Side-chain replacements in a nanobody modelled against a Carboxydocella nucleotidyltransferase domain

A cysteine, flanked by charged residues on one side and a nonpolar patch on the other, marks the site examined here. The target is a polymerase beta nucleotidyltransferase domain-containing protein from Carboxydocella, possibly one domain of it, and the binder is a 125-residue nanobody. All structures and binding outcomes are computational predictions, and none comes from an assay.

Target sequence: MSKESIYSLEDIKNKLEPIFRKFGLKRAAVFGSYARKEASMSSDVDLLVLLDDTFELEKYLKFEAAVKRALKKNVDILEYRCINPVMRDDILKEAIEIYGNKRQENTPGNS

Starting nanobody: QVQLVESGGGLVQTGGSLRLSCAASGRTYYIYGMGWFRQAPGKEREFVSSIRWSDGSTFYANSVKGRFTISRDNAKNTVYLQMNSLKAEDTAVYYCAAIRSRFFVPTDEEGYDYWGQGTQVTVSS

Backbone model:
Amino acid sequence: MSKESIYSLEDIKNKLEPIFRKFGLKRAAVFGSYARKEASMSSDVDLLVLLDDTFELEKYLKFEAAVKRALKKNVDILEYRCINPVMRDDILKEAIEIYGNKRQENTPGNS
Amino acid sequence: QVQLVESGGGLVQTGGSLRLSCAASGRTYYIYGMGWFRQAPGKEREFVSSIRWSDGSTFYANSVKGRFTISRDNAKNTVYLQMNSLKAEDTAVYYCAAIRSRFFVPTDEEGYDYWGQGTQVTVSS
Repeated sequence: MSKESIYSLEDIKNKLEPIFRKFGLKRAAVFGSYARKEASMSSDVDLLVLLDDTFELEKYLKFEAAVKRALKKNVDILEYRCINPVMRDDILKEAIEIYGNKRQENTPGNS
Repeated sequence: QVQLVESGGGLVQTGGSLRLSCAASGRTYYIYGMGWFRQAPGKEREFVSSIRWSDGSTFYANSVKGRFTISRDNAKNTVYLQMNSLKAEDTAVYYCAAIRSRFFVPTDEEGYDYWGQGTQVTVSS
């Protein structure tokens, strides 16, 4: 039985951003029911991440535990490089970025 | 979350062939790879073969290399194990399993989070 709240994307961003910095993530996004605004009280958070080459099993497990502890929810983590190619376009189309480095600044003039 | 359903087991003569299937359903976008393990009576479960979802890389136990072939159909989220030149020692319950992360070794049982119910393969002379 889930007793977790339904977070806003801003809530998720604020809670996870310090963890992303601590672990040196390059990018992170939310997809699934939270990104579609269809989440329920029982929904897991679907998190898409770009992990660098310093990650190995121990660091990954610490990162996963920290994320789950911060949200007090189950968080399912998918890496950008591990997306099943059949589903890649669908996942990326709905994903909403919540963390990125400065190279992802929007460029004015394309609207 | 992920459900795995095996099929294709049965009785076959020594030297014969059999094709196992394992279909994944549910939250399949979290599957990094799928594989097969087997357990003969009185023995520990052992690795047979696996395939990485992202690039199709395959892994085989030495005891089946050259005789068994693992393949996949990503559109159906299904993995196949073609077993040729079957021997009596291939008799076992065959389990399909799925691994959720690239950080786990594909040949190690503890890295697999999801398991099927198993299908019996019996090789008789």

Numbering is sequential along each chain, not by an antibody scheme. Every replacement is in the nanobody, and each variant is compared with the parent sequence, the best design up to that point.

The first variant combines R27Q in CDR1 with S101D in CDR3. R27 forms salt bridges with target D46 and D76, and S101 lies against target Y60. The variant comes out behind in the prediction and has no reliable pose. Losing a positive charge and adding a negative one may both be unfavorable on this acidic surface.

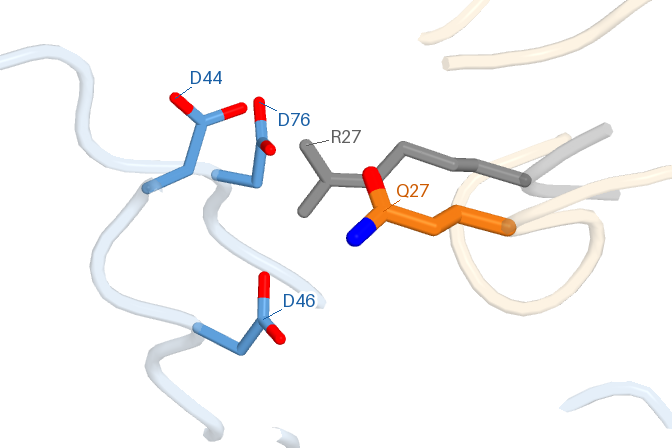
R27Q beside target D44, D46 and D76, with the old side chain gray, the new one orange and target residues blue. Only one of the repeated predictions is pictured each time, with dashes for its possible hydrogen bonds; the description keeps to bonds found in a majority of the models.

Y29K replaces a CDR1 tyrosine that rests on target F31, M87 and I91. It scores below the parent sequence. The model cannot place the variant with confidence, plausibly because a charged amine is a poor partner for three nonpolar side chains.

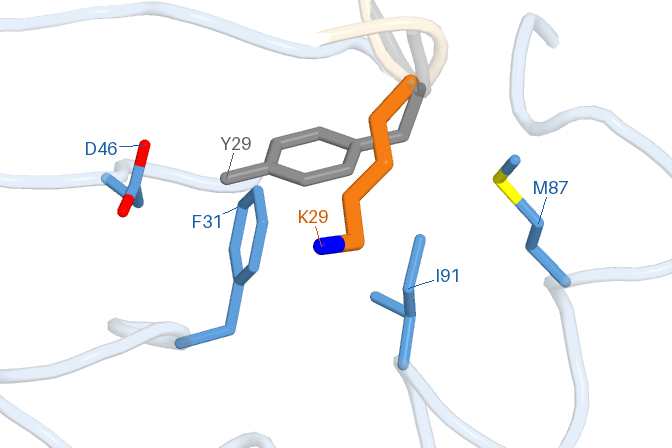
Y29K with target F31, D46, M87 and I91.

W53M and S54N change neighboring CDR2 positions. W53 lies against target N84, while S54 has no stable contact. This pair comes out far ahead in the prediction and enters the parent sequence. M53 only grazes N84 and P85, but N54 hydrogen-bonds to the backbone of target R81. The nanobody's framework residue N74 now hydrogen-bonds to N84 and packs against N84 and V86. Removing the bulky indole may let these polar groups approach, although neither replacement is tested alone.

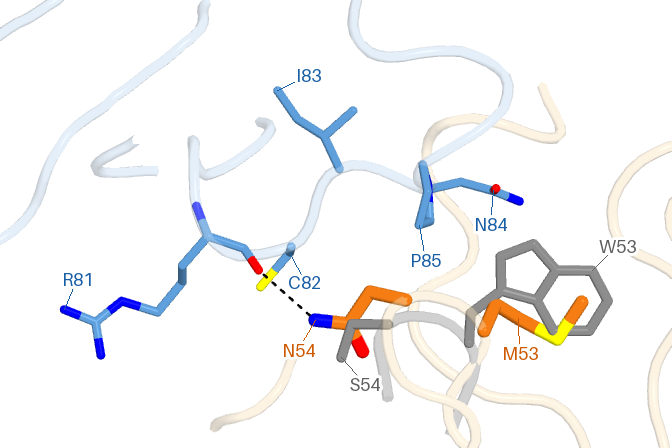
W53M and S54N with target residues R81 through P85.

Y29P puts proline in place of the tyrosine, which now contacts target F31 and M87. The replacement is predicted to be strongly deleterious, and no dependable pose emerges. Proline has little reach toward the nonpolar patch and may also distort CDR1.

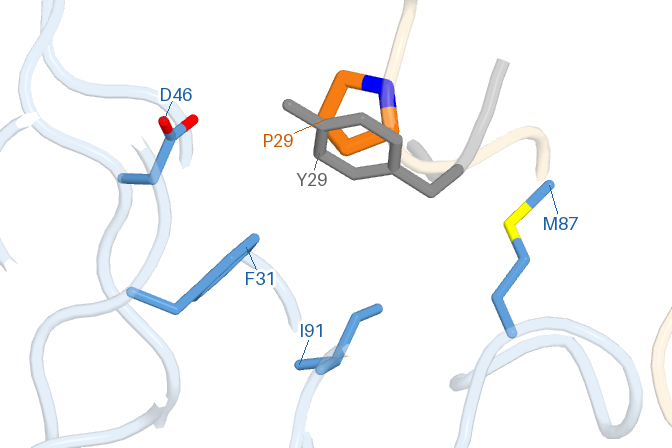
Y29P laid onto the earlier design's pose, with target F31, D46, M87 and I91.

The next variant carries T28L and R100A. T28 in CDR1 brushes target M87, and R100 in CDR3 pairs with target E64 while lying near the like-charged K68. The variant scores far below the parent sequence, with an uncertain binding mode. Loss of the salt bridge is a reasonable explanation, but the leucine may contribute.

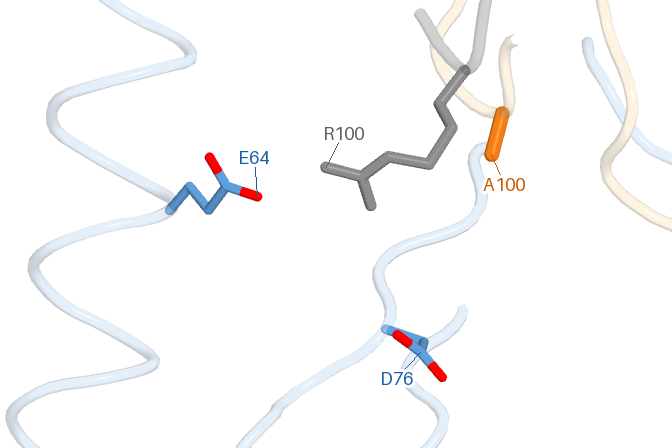
R100A with target E64 and D76.

R102W replaces a CDR3 arginine that lies against target E79, R81 and C82 and forms a salt bridge with E79, despite the nearby positive charge of R81. The prediction puts it far behind and yields no trustworthy pose. A rigid, neutral indole probably cannot reproduce the arginine's fit or its charge pairing.

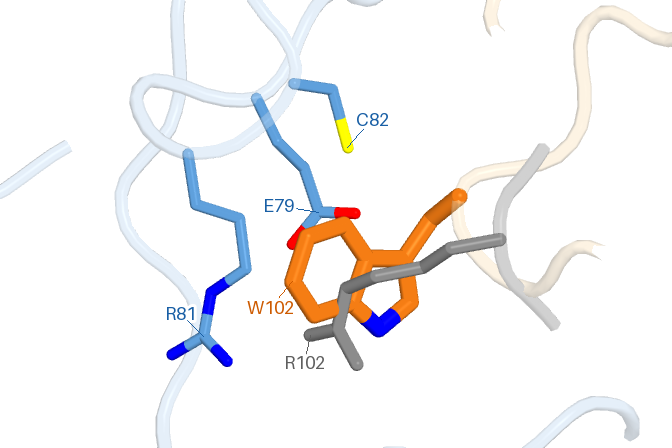
R102W laid onto the earlier design's pose, with target E79, R81 and C82.

Y32W and R102K enlarge the CDR1 ring resting on target C82 and exchange the partner of E79 for another cation. Together they are predicted to be strongly deleterious, and the complex is not confidently modelled. Either tryptophan crowds the cysteine, or lysine cannot stand in for the flat guanidinium group, or both.

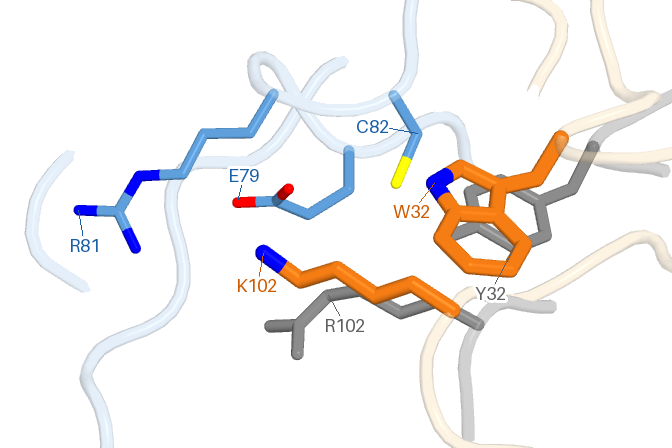
Y32W and R102K with target E79, R81 and C82.

Y30K is paired with R102N, which shortens and neutralizes the partner of E79. Y30 in CDR1 covers target F31, D76, I77 and L78 and hydrogen-bonds to D46 and the D76 backbone. This variant scores below the parent sequence. K30 contacts only D76, through packing and a salt bridge, and N102 retains only C82. Nanobody Y29 trades M87 for packing and a hydrogen bond with D46, and S101 settles against Y60. The new interactions apparently do not repay the lost ring and the lost E79 pairing.

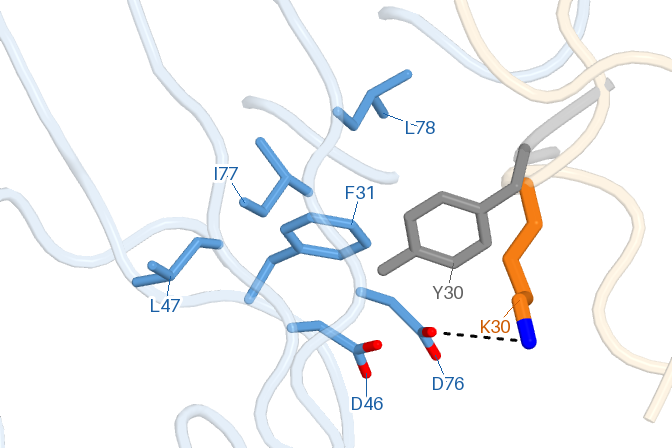
Y30K with target F31, D46, L47, D76, I77 and L78.

T28V and Y32R alter the light contact with target M87 and the ring on target C82. The result falls far behind in the prediction, without a credible pose. Arginine may be a poor cover for the cysteine and would add positive charge near R81, though the valine's share is unknown.

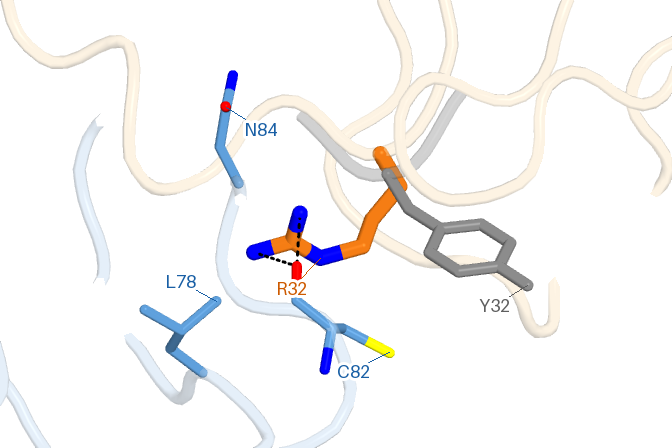
Y32R with target L78, C82 and N84.

S101N and D113A both lie in CDR3, where S101 just reaches target Y60 and D113 has no persistent contact. The combination is predicted to be beneficial and is carried forward. N101 still only skims Y60, and A113 makes no stable contact, so the contacts do not explain the gain.

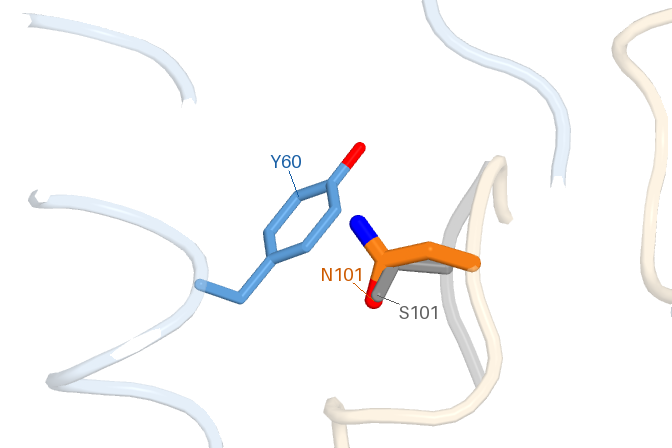
S101N with target Y60.

Y29P is tried again, now with D108A in CDR3. Y29 rests on target F31, M87 and I91, whereas D108 has no lasting contact. The variant scores far below the parent sequence and cannot be positioned reliably. Given the earlier result, proline alone could account for this.

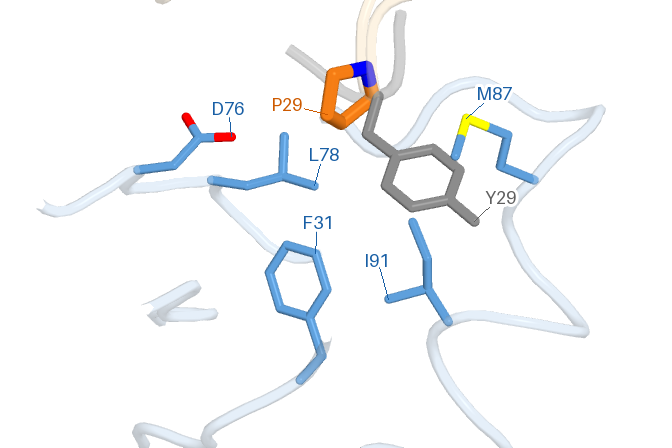
Y29P with target F31, D76, L78, M87 and I91.

N101I puts a branched hydrocarbon in place of the amide that skims target Y60. It comes out ahead in the prediction and joins the parent sequence. I101 packs against Y60, which suggests that the aromatic ring favors a nonpolar neighbor. Nanobody R100, paired with D76 in the preceding model, returns to E64, and F103 loses contact with E79.

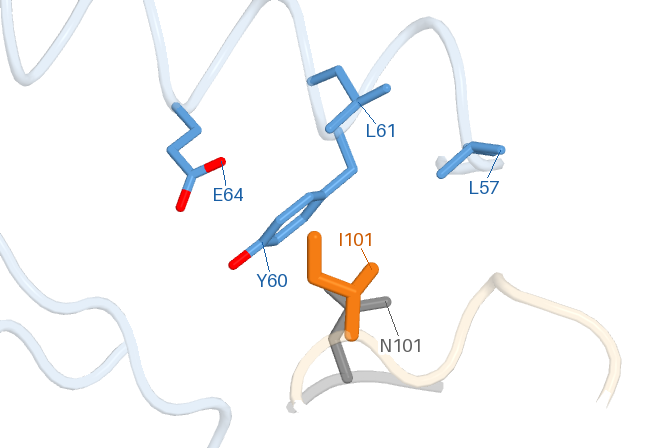
N101I with target L57, Y60, L61 and E64.

Y29S and I101F shrink the residue on target F31, M87 and I91 and enlarge the one on target Y60. The pair is predicted to be strongly deleterious. S29 makes only glancing contact with L78, M87 and I91, while F101 still lies against Y60. A small polar residue on the nonpolar patch may be responsible, but a poor fit of the phenylalanine cannot be excluded.

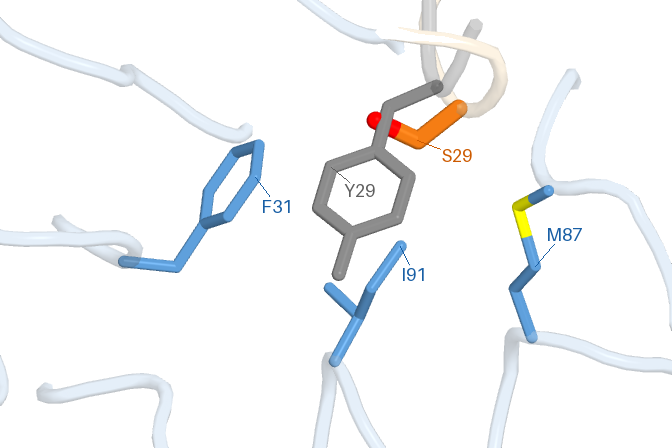
Y29S with target F31, M87 and I91.

Another variant combines N54W with R100D. N54 hydrogen-bonds to the backbone of target R81 and lies against C82, and R100 pairs with E64. It scores below the parent sequence. W54 keeps the C82 contact without the hydrogen bond, and D100 has no stable partner. Nanobody Y32 gains packing with L78 and a hydrogen bond to the E79 backbone, while R102 loses its packing with R81. The lost polar interactions probably outweigh these gains.

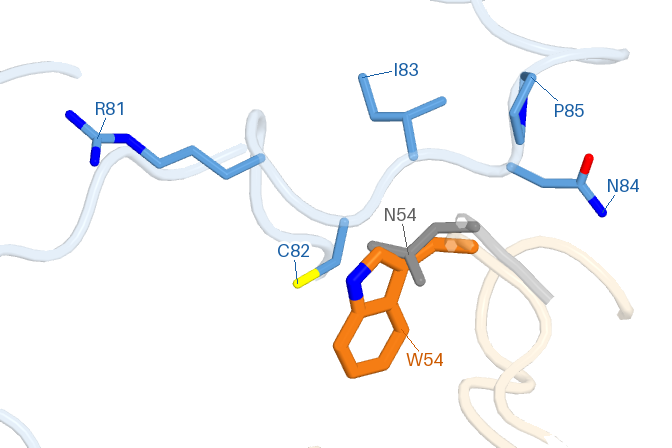
N54W with target residues R81 through P85.

N54D and R102Q change the hydrogen-bond partner of the target's R81 backbone and the salt-bridge partner of its E79. The prediction places this variant far behind. D54 still touches C82, Q102 touches E79 and C82, and Y32 gains a hydrogen bond to the E79 backbone, but both original polar interactions are gone. Aspartate lacks the amide's hydrogen-bond donor and glutamine lacks the charge, so packing alone seems insufficient.

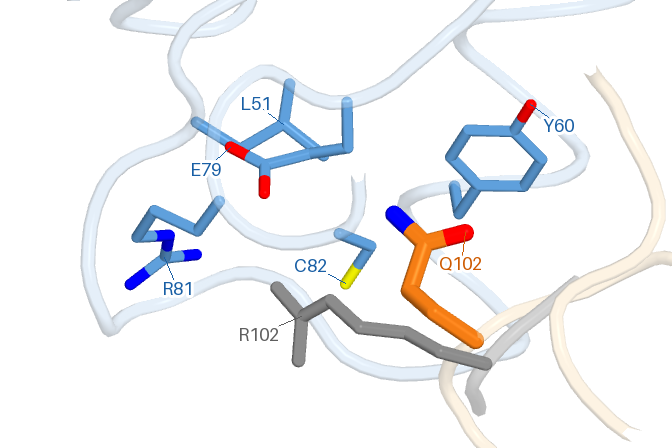
R102Q with target L51, Y60, E79, R81 and C82.

Y29F removes the hydroxyl from the ring on target F31, M87 and I91, while Y32G removes the whole side chain on C82. The variant scores far below the parent sequence, and its pose is unresolved. Glycine is the likelier cause, since it would uncover the cysteine and loosen the loop, but the two effects are not separated.

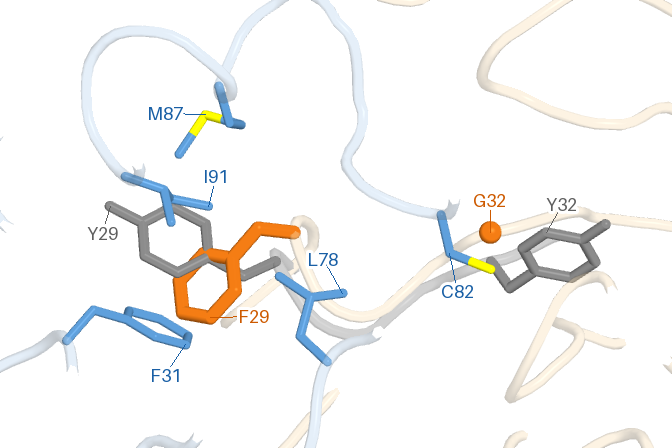
Y29F and Y32G with target F31, L78, C82, M87 and I91.

Y29M is combined with F103Y. Y29 contacts target F31, M87 and I91, and F103 in CDR3 sits among target L51, F55, E56, L57 and Y60. The pair is predicted to be beneficial, and both replacements are retained. M29 only brushes L78, M87 and I91. Y103 keeps its neighbors except L51 and hydrogen-bonds to E79. That bond may explain the gain, with methionine tolerated as a flexible nonpolar residue, although neither is tested alone.

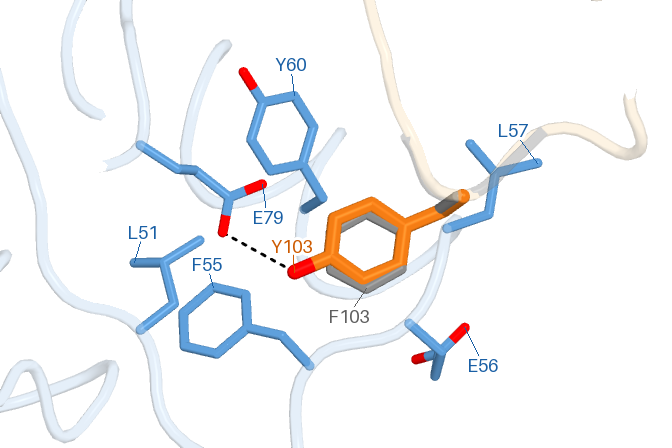
F103Y with target L51, F55, E56, L57, Y60 and E79.

T28L and Y30N change adjacent CDR1 residues. T28 grazes target M87, while Y30 covers F31, D76, I77 and L78 and hydrogen-bonds to D46. The variant comes out behind in the prediction. L28 still only grazes M87, and N30 offers just a hydrogen bond to D76. Nanobody M29 gains packing with F31, and Y103 with E79, but these apparently cannot replace the broad tyrosine surface.

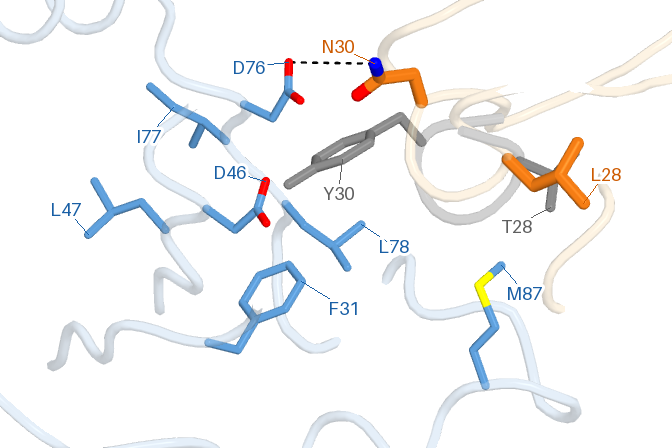
T28L and Y30N with target F31, D46, L47, D76, I77, L78 and M87.

F104S replaces the CDR3 ring that rests on target L57. It is predicted to be strongly deleterious. S104 has no stable target contact, which suggests that this small hydrophobic contact matters considerably, or that the ring also supports the loop.

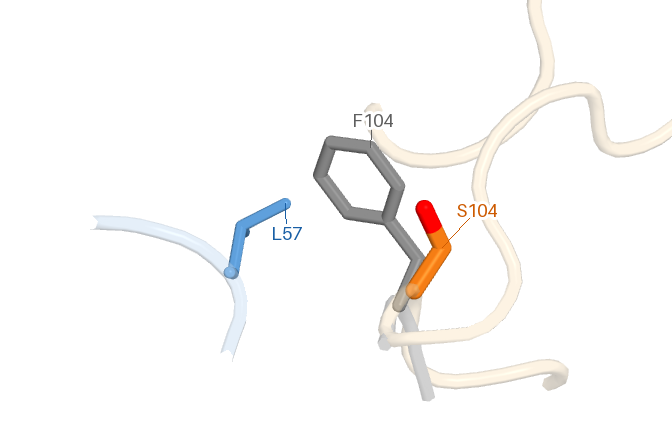
F104S with target L57.

The best design overall carries Y29M, W53M, S54N, S101I, F103Y and D113A. It scores far above the starting nanobody, and its interface is predicted with confidence.

Final nanobody: QVQLVESGGGLVQTGGSLRLSCAASGRTMYIYGMGWFRQAPGKEREFVSSIRMNDGSTFYANSVKGRFTISRDNAKNTVYLQMNSLKAEDTAVYYCAAIRIRYFVPTDEEGYAYWGQGTQVTVSS

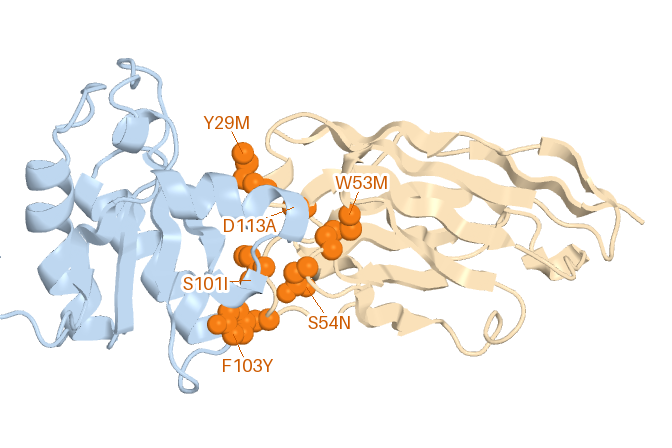
The final complex, with the target pale blue, the nanobody pale orange and side chains that differ from the start as orange spheres.

The predictions favor a binder that meets this target's acidic residues with arginines: R27 at D46 and D76, R100 at E64, and R102 at E79. They also favor aromatic cover, with Y30 across F31 and D76 through L78, Y32 on C82, and F104 on L57. Tyrosine at 103 fits beside F55, L57 and Y60 while offering a hydroxyl to E79. Isoleucine at 101 suits target Y60, and a sizeable nonpolar residue at 29 suits the patch around M87. Along target R81 to V86, the favored arrangement is methionine at 53, with N54 and N74 supplying hydrogen bonds.

The predictions disfavor lysine or proline at 29, tryptophan at 102 and serine at 104, each tested alone. Every variant that replaces R27, Y30, Y32, R100 or R102, or exchanges N54, also scores below its parent sequence, although most of that evidence comes from paired replacements.